Side-chain swaps in a minibinder against a DUF4097 domain-containing protein

The target was a DUF4097 domain-containing protein from Jiangellaceae.

Target sequence: MANETMPAGSGPGVAGADVGGRGLGGPGVRRRPVRRGLSFAGFAAVAFAGLTAVSWITHSHDSVTVSERVDRVEIDVSSGRVEIVGSPSDETRLDFSVKSGWSRDGGIEHSVSGGVLRVTGGCDSGVFGIWCESDVTITVPASATVTADASAGTVVVSGLSGETSLESDAGSIEVSDQRGPLTAHSDAGSVRVTGLDADVAKVTSSAGDVEVEAVSPPRSLDAESSAGSVRVSLPGDVPYDVETDSAVGRELVTVDSVPGARHEIRAFSSAGSVEVVDAR

Starting binder sequence: PNFGERLAKVLQNPKYAAAYSAIVARFGQQIEKAAPGGDLEIIEKIMKIFEKTSEIFVDRMMARMEKKANQ

A model of the two together, with the target as the first chain:
């Protein structure tokens, strides 16, 4: 009787394959390339997929409105994406989600005291620190003072008119439509500023590229990188007092550079190229 | 403590280690771009910049670790 265990080719049964000695030229019968190792590999793959699926079921999403008046925000998060949005109103709101493995605490904590919103958290390093992501969007009054320190995540900022200070260790920083004084630094990531409408900005990276696009002539702009390239784009038809330097890269200045002009631009890179160009 | 000891302490934090590795990799890319023929003068320039950048990075990370320990 033909055993219809042919479908068992995917089953966990003993595949007589395998016996590697089957290559011995026994007359044509034993073509059994399927090895029990392959059956066990299939089982392991399914078990691994199942374990990873369970790990991914831990999501949390939350939205919190802060009823106290906030005029200063201090953010210290370890990973994921931090977005800070200036609002024309006095509203302060946190929208966040955390995705973590089953054995980890991955949360964003906040507190308000004396007009200061502190936001801290992100994922712990645990024994099974397989992965953890946290994303937070913080809406604050545009005039609030903001300090953000992110370890490995991306920092995105838009629409602030207060003093803004941003630092990241490994992540990139993106800033748009900044009207207040800006300081932004990343050790390993790139820093990109668009729509800059501030009198004073310092934008730096150690290893990443620095790009600044201003929509109004700043009074003082300092854009620096050690290993990356620096590109500054400025409104035309205005004279600038431009200082550039690059130890081994190229330098290009296309704006109207006039010593003693009231708009001071410093653009430095040690090992990369430097460009200070008009926006046209 | 000397630079090597400070760097070793900083690199015990995986996130600081990842940032430093990215800095090292970027300087390697700059050497490849600026000295493709192996010009030793340019390579020496970039290596001096790397040494200074490394010192600044380590000092920044040590200061950050001290600030967090005091909170």
């Amino acid at each position: 009787m033909a055993n219809e265990t042919m479908p068992a080719g995917s089953g966990p049964g003993v595949a007589g394959a395998d016996v590697g000695g089957r290559g011995l030229g026994g007359p044509g019968v034993r073509r059994r390339p399927v090895r029990r190792g392959l059956s066990f590999a299939g089982f392991a793959a399914v078990a691994f997929a199942g374990l990873t699926a369970v790990s991914w079921i831990t999501h949390s999403h939350d939205s919190v409105t802060v009823s106290e008046r906030v005029d200063r925000v201090e953010i210290d998060v370890s990973s994921g994406r931090v977005e800070i949005v200036g609002s024309p109103s006095d509203e302060t709101r946190l929208d966040f989600s955390v995705k973590s493995g089953w054995s980890r605490d991955g949360g964003i904590e906040h507190s308000v005291s004396g007009g200061v919103l502190r936001v801290t958290g992100g994922c712990d390093s645990g024994v099974f620190g397989i992965w953890c992501e946290s994303d937070v969007t913080i809406t604050v009054p545009a005039s609030a003072t903001v300090t953000a320190d992110a370890s490995a995540g991306t920092v995105v900022v838009s629409g602030l008119s207060g003093e803004t200070s941003l630092e990241s260790d490994a992540g990139s920083i993106e800033v748009s439509d900044q009207r207040g004084p800006l300081t932004a630094h990343s050790d390993a990531g790139s820093v990109r500023v668009t729509g800059l409408d501030a009198d004073v900005a310092k934008v730096t990276s150690s290893a990443g590229d620095v790009e600044v696009e201003a929509v109004s002539p700043p009074r003082s702009l300092d854009a620096e990188s050690s290993a990356g390239s620096v590109r500054v784009s400025l409104p035309g038809d205005v004279p600038y007092d431009v200082e550039t330097d690059s130890a081994v890269g190229r330098e290009l200045v296309t704006v109207d550079s006039v010593p003693g002009a009231r708009h001071e631009i410093r653009a430095f890179s040690s090992a990369g190229s430097v460009e200070v160009v008009d926006a046209r | 403590p000397n630079f090597g000891e400070r760097l070793a302490k900083v690199l015990q934090n995986p996130k600081y280690a990842a940032a430093y590795s990215a800095i090292v990799a970027r300087f390697g890319q700059q050497i490849e771009k600026a000295a493709p023929g192996g010009d030793l003068e340019i390579i020496e320039k970039i290596m001096k910049i790397f040494e200074k950048t490394s010192e600044i990075f380590v000092d920044r990370m040590m200061a950050r670790m001290e600030k967090k320990a005091n909170q």

All structures and binding outcomes described here came from computation, not experiment.

The starting design served as the reference until a mutant outranked it. The first swap changed binder arginine 26 to phenylalanine. On helix 2, Arg26 had lain against target Ala207 and Ala227, hydrogen-bonded to the Ala207 backbone and formed a salt bridge with Asp209. The mutant ranked worse. It could not be placed reliably on the target, so its contacts were uncertain, but a phenyl ring can supply neither the charge nor the hydrogen bond.

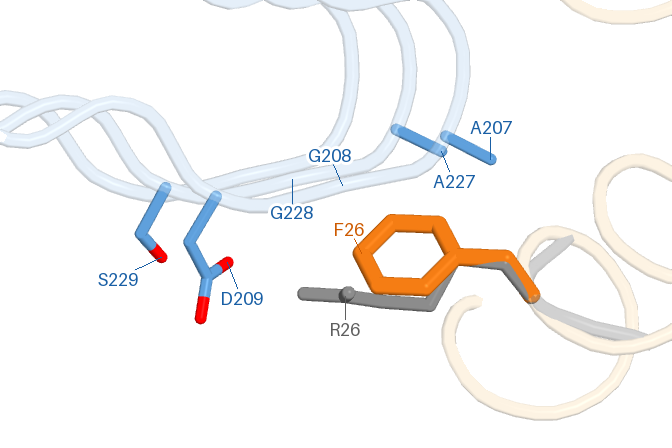
Arginine 26 to phenylalanine, overlaid on the reference pose near target Ala207, Asp209 and Ala227, with the old side chain gray, the new one orange and target residues blue. Only one of the repeated predictions is pictured each time, with dashes for its possible hydrogen bonds; only those that persist from model to model count as bonds in the text.

The next mutant changed alanine 34 to tyrosine on helix 2, where the small side chain had only grazed target Val248. The swap was predicted to stabilize the complex and was carried forward. Tyr34 rested against target Val248, Gly249 and Gly272 and hydrogen-bonded to Ser273. Glycines leave the backbone exposed, and the ring probably covered loop surface that alanine could not reach.

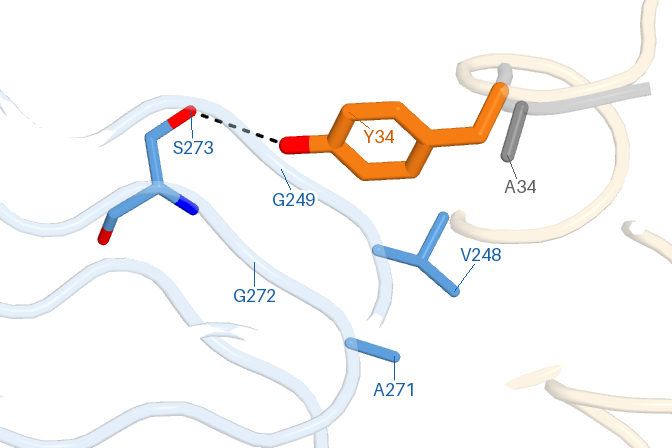
Alanine 34 to tyrosine, with target Val248, Gly249, Gly272 and Ser273.

Three swaps were then combined: isoleucine 23 to tryptophan, glutamine 30 to leucine and threonine 53 to tyrosine. Ile23 had contacted target Ala207 and Thr53 target Ser226, while Gln30 had met target Ala227 and Ala271, hydrogen-bonding to the latter's backbone. This mutant ranked far worse, and no dependable binding arrangement emerged. The large rings may have crowded closely fitting loops, although no single swap could be blamed.

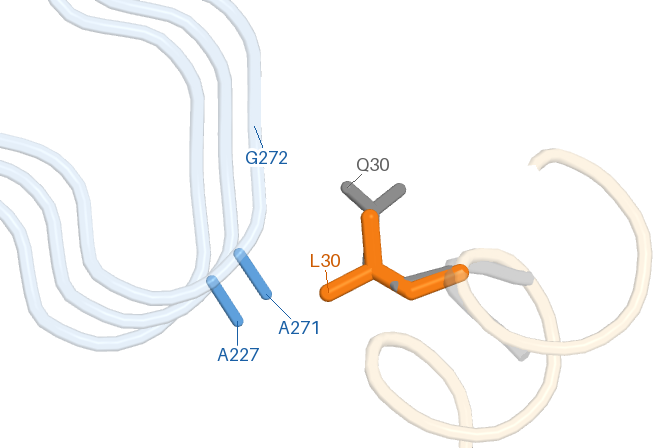
Glutamine 30 to leucine, with target Ala227, Ala271 and Gly272.

On binder helix 3, changing lysine 45 to leucine replaced a side chain that had leaned on target Val248. The swap was expected to hurt. Leu45 made only marginal contact with target Ala247 and Val248, and neighboring binder Ile46 lost its hold on Val248. Although leucine is more hydrophobic, the long, flexible stem of lysine apparently reached this loop better.

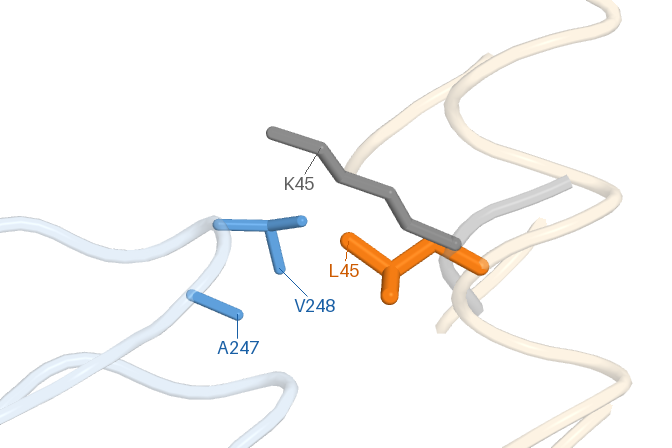
Lysine 45 to leucine, beside target Ala247 and Val248.

Another mutant paired arginine 26 to alanine with glutamine 30 to leucine. In the reference, Arg26 had bridged to target Asp209, and Arg26 and Gln30 had hydrogen-bonded to the target backbone at Ala227 and Ala271, respectively. Together the swaps were predicted to impair binding. Ala26 scarcely reached the target, while Leu30 still lay against Ala227 and Ala271 without the hydrogen bond. Lost polar interactions were the likely cause.

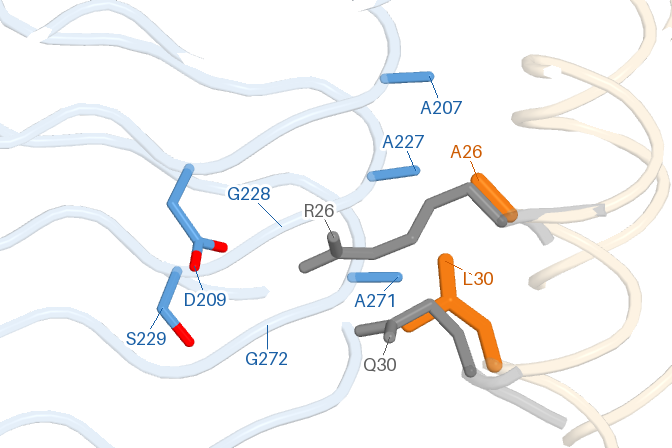
Arginine 26 to alanine and glutamine 30 to leucine, near target Asp209, Ala227 and Ala271.

Changing tyrosine 34 to threonine removed the ring that had covered target Val248, Gly249 and Gly272 and bonded to Ser273. This was predicted to destabilize the complex severely. Thr34 merely brushed target Val248 and Ala271. Threonine was probably too short to span these loops, and its branching close to the backbone also suits helices poorly.

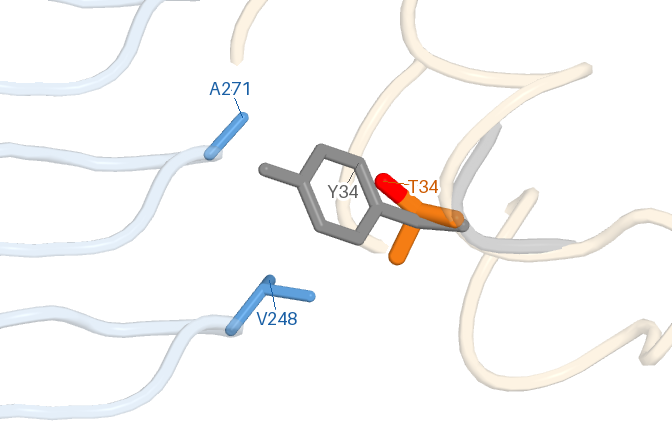
Tyrosine 34 to threonine near target Val248 and Ala271, with the old binder overlaid on the new pose.

The swap of arginine 26 to lysine altered the residue that had contacted target Ala207 and Ala227, bonded to the Ala227 backbone and paired with Asp209. The mutant ranked better and became the reference. Lys26 kept the packing and the salt bridge but lacked the hydrogen bond. This suggested that a positive charge on a long stem mattered more than that bond, though the contacts did not explain the gain.

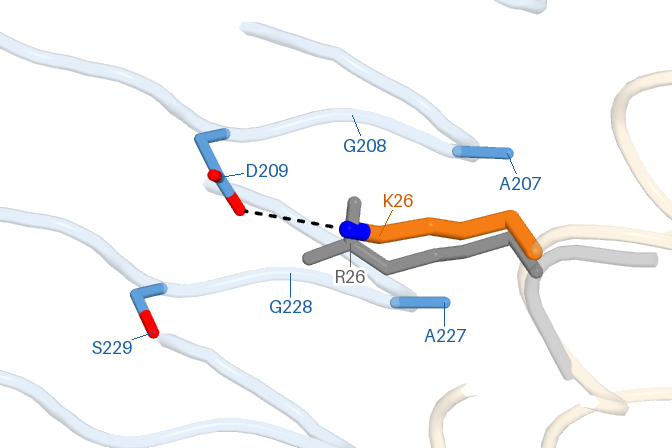
Arginine 26 to lysine, with target Ala207, Asp209 and Ala227.

Next, alanine 18 to leucine on helix 2 accompanied arginine 64 to lysine on helix 3. Ala18 had made no lasting target contact, whereas Arg64 had formed salt bridges with target Glu167 and Asp169. The pair was predicted to improve binding, and both swaps were retained. Leu18 reached target Ala170, and Lys64 paired with target Asp149 and Asp169. The added nonpolar contact, the rearranged charge pairing or both could have been responsible.

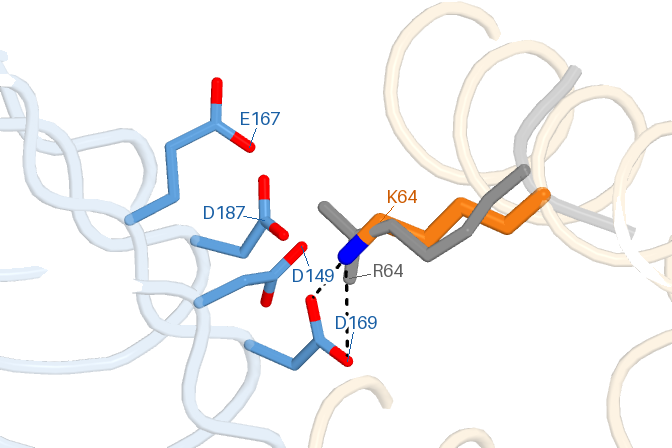
Arginine 64 to lysine, among target Asp149, Glu167 and Asp169.

Changing lysine 64 to tyrosine then replaced the partner of target Asp149 and Asp169. The mutant ranked worse than the reference. Tyr64 only skimmed target Asp76 and Asp149, and a new salt bridge from binder Lys68 to target Asp76 evidently did not compensate. This acidic patch seemed to prefer a cation to a neutral ring.

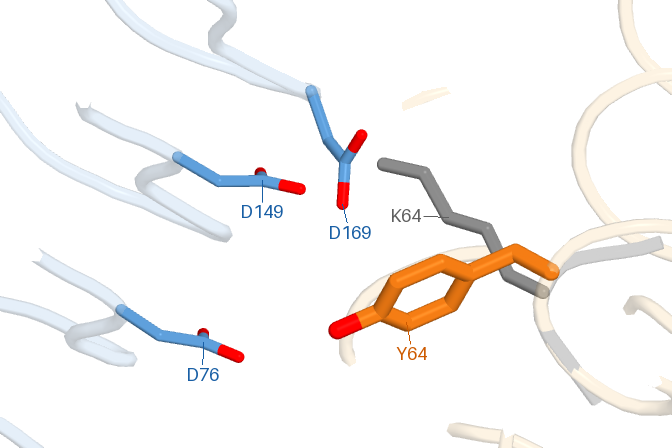
Lysine 64 to tyrosine, with target Asp76, Asp149 and Asp169.

A triple mutant combined lysine 26 to asparagine, tyrosine 34 to glutamine and isoleucine 46 to valine. Lys26 had paired with target Asp209, Tyr34 had spanned the target loops bearing Val248 and Ser273, and Ile46 had touched Val248. The combination was expected to hurt badly. Asn26 hydrogen-bonded to the backbone of target Ala207 but formed no salt bridge, and Gln34 retained only Val248, which Val46 also still met. Losing the charge pair and the ring's coverage together probably accounted for much of the decline.

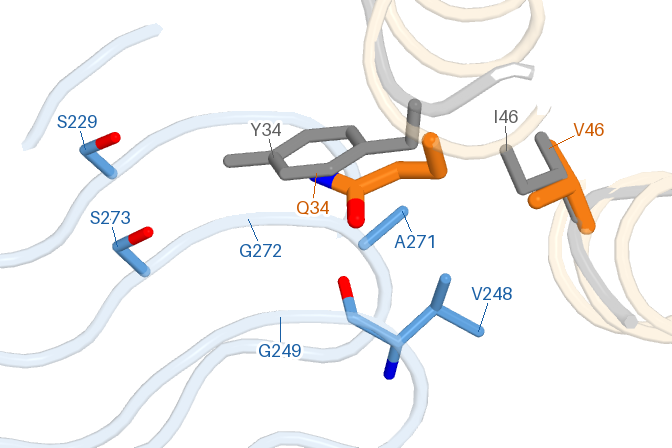
Tyrosine 34 to glutamine and isoleucine 46 to valine, near target Val248, Gly249, Gly272 and Ser273.

The following mutant carried alanine 19 to isoleucine, isoleucine 42 to valine and arginine 60 to histidine. Ala19 had sat against target Asp169 and Ala170, Ile42 had grazed target Val248, and Arg60 had bridged to target Glu167 and Asp187. These swaps were predicted to impair binding greatly. Ile19 and Val42 kept their predecessors' partners, but His60 offered only a hydrogen bond to Asp187, and binder Leu18, Phe57 and Met61 all lost contacts. Extra bulk at position 19 may have pushed the helices away, compounding the loss of charge.

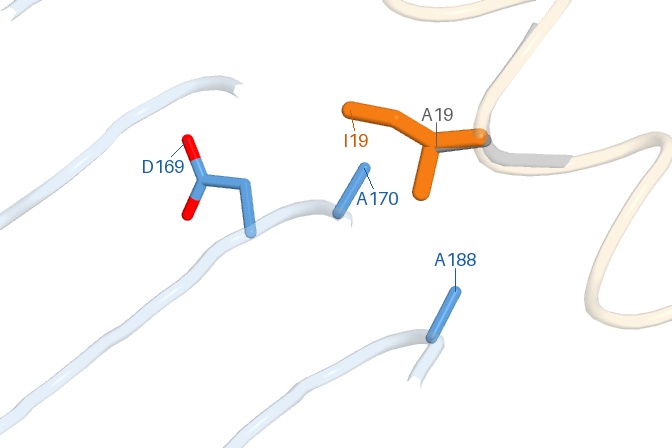
Alanine 19 to isoleucine near target Asp169, Ala170 and Ala188, with the old binder overlaid on the new pose.

The swap of methionine 61 to glutamine changed a helix 3 residue that had rested on target Asp169. It was predicted to destabilize the complex. Gln61 hydrogen-bonded to target Asp169 and Asp187, and binder Ile23 gained contact with Asp187, but binder Leu18 left target Ala170. The new hydrogen bonds may not have repaid the cost of stripping water from the polar groups.

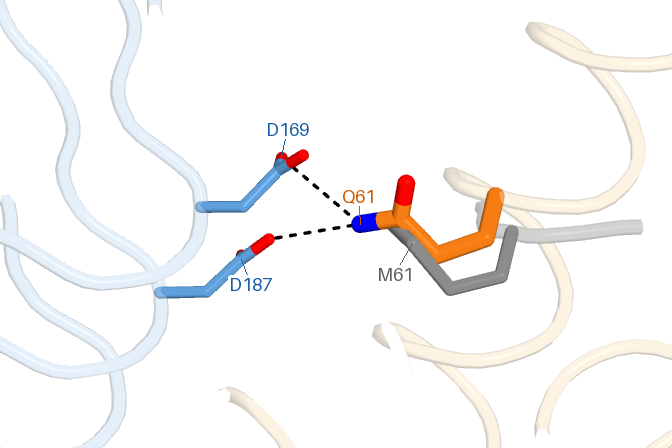
Methionine 61 to glutamine, beside target Asp169 and Asp187.

Along helix 2, lysine 15 to tyrosine was combined with alanine 22 to glycine and tyrosine 34 to leucine. Lys15 had touched target Ser125, Ala22 had brushed target Ala188, and Tyr34 had covered target Val248, Gly249 and Gly272 while bonding to Ser273. The mutant ranked better, so all three swaps entered the reference. Tyr15 lay against target Ser78, Ser151 and Ala152, Gly22 remained peripheral, and Leu34 met target Val248 and Ala271. The new ring's broad contact with small loop residues plausibly contributed, with leucine preserving nonpolar cover on Val248, but the individual effects were not separated.

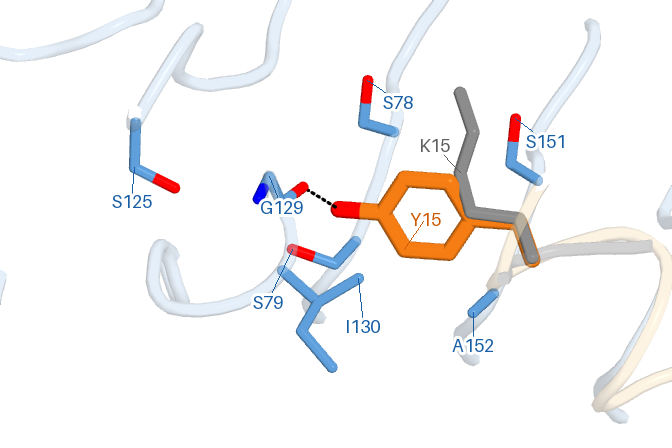
Lysine 15 to tyrosine, with target Ser78, Ser125, Ser151 and Ala152.

Tyrosine 16 to alanine was then paired with glutamine 30 to isoleucine. Tyr16 had hardly reached target Asp169, while Gln30 had contacted target Ala227 and bonded to the Ala271 backbone. The pair was expected to hurt. Ala16 had no persistent target contact, and Ile30 lay against Ala227 and Ala271 without hydrogen bonding. Removal of the glutamine amide seemed the likelier cause, since Tyr16 had made so little contact.

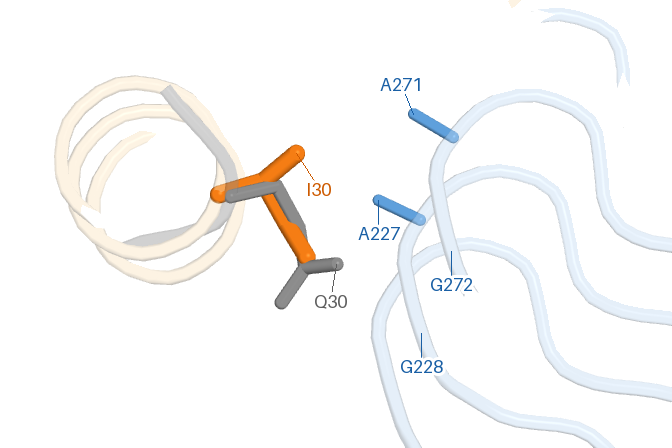
Glutamine 30 to isoleucine, with target Ala227 and Ala271.

Another combination comprised tyrosine 16 to histidine, lysine 26 to valine and threonine 53 to leucine. Tyr16 had skimmed target Asp169, Lys26 had lain along target Ala207, Gly208 and Ala227 and paired with Asp209, and Thr53 had met target Ser226. This mutant ranked worse. His16 stayed marginal and Leu53 added contact with target Ser206, while Val26 kept only Ala207 and Ala227. The missing salt bridge was a plausible reason, although binder Gln30 and Arg60 also lost polar interactions.

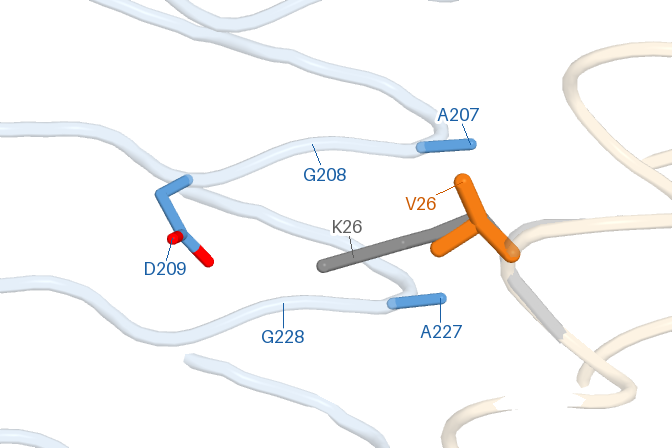
Lysine 26 to valine, with target Ala207, Gly208, Asp209 and Ala227.

Tyrosine 16 to alanine was also tried with leucine 34 to tyrosine and glycine 37 to aspartate. Tyr16 had grazed target Asp169, Leu34 had contacted target Val248 and Ala271, and Gly37, in a binder loop, had lacked a regular partner. The mutant ranked about the same, leaving the reference unchanged. Tyr34 recovered its contacts with target Gly249, Gly272 and Ser273, while neither Ala16 nor Asp37 engaged the target steadily. Leucine and tyrosine thus appeared comparably suitable at position 34, unless the other swaps masked a difference.

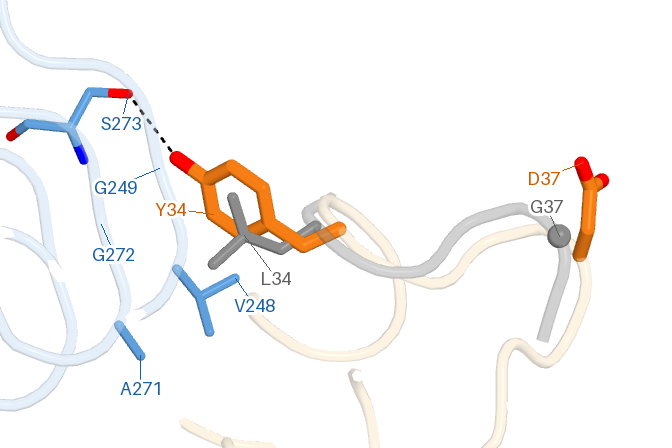
Leucine 34 to tyrosine and glycine 37 to aspartate, with target Val248, Gly249, Ala271 and Ser273.

A further mutant joined glutamine 30 to serine, isoleucine 46 to valine and methionine 61 to arginine. Gln30 had bonded to the backbone of target Ala271, Ile46 had contacted target Val248 and Ala271, and Met61 had rested on target Asp169. The set was predicted to destabilize the complex substantially. Ser30 and Val46 scarcely reached the target, and although Arg61 formed salt bridges with target Asp169 and Asp187, binder Lys64 lost its bridge to target Glu167. The shorter side chains probably loosened the fit, while the added cation may have competed with its neighbors.

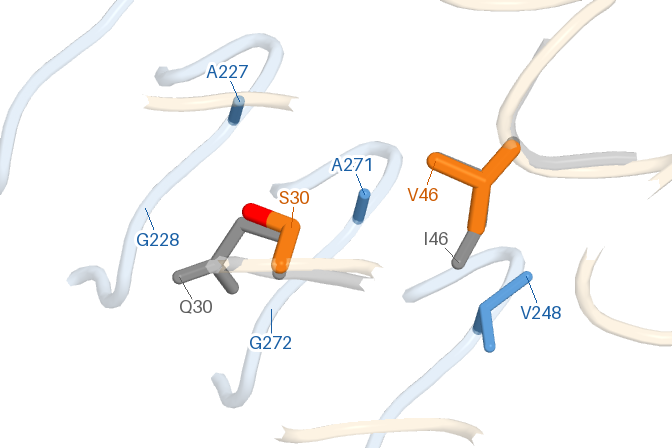
Glutamine 30 to serine and isoleucine 46 to valine, near target Ala227, Val248 and Ala271.

The best design overall was the reference carrying Tyr15, Leu18, Gly22, Lys26, Leu34 and Lys64. It ranked far better than the starting design, and its interface was predicted with confidence.

Final binder sequence: PNFGERLAKVLQNPYYALAYSGIVAKFGQQIEKLAPGGDLEIIEKIMKIFEKTSEIFVDRMMAKMEKKANQ

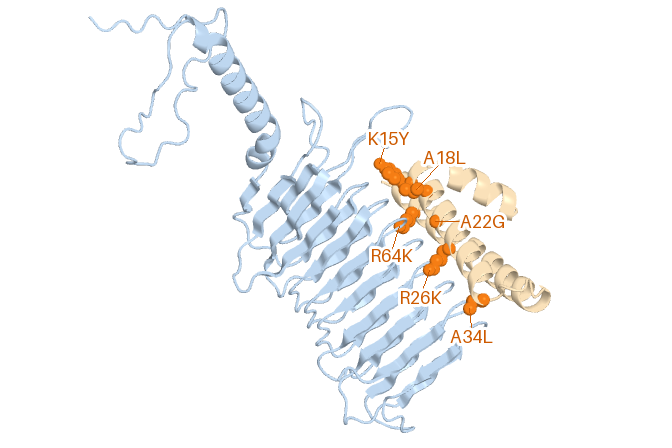
The final complex, with the target pale blue, the binder pale orange and side chains that differ from the start as orange spheres.

Taken together, the predictions favored a binder whose helices 2 and 3 covered the target's small loop residues and placed cations beside its acids. Lysine was preferred at binder position 26, facing target Asp209, while binder Arg60 and Lys64 served the patch of target Asp149, Glu167, Asp169 and Asp187. Binder position 30 appeared to need the length and amide of glutamine. Around target Val248, the favored binder residues were leucine or tyrosine at 34, lysine at 45 and isoleucine at 46. Binder Tyr15 and Leu18 extended the covered surface, although each arrived with other swaps, and Ala19 and Met61 fitted against target Asp169.

The predictions disfavored neutral replacements at binder positions 26 and 64, short side chains at 34, leucine at 45 and glutamine at 61. On the weaker evidence of combined swaps, they also argued against replacing Gln30 or Arg60, shortening Ile46, or adding bulk at positions 19, 23 and 53.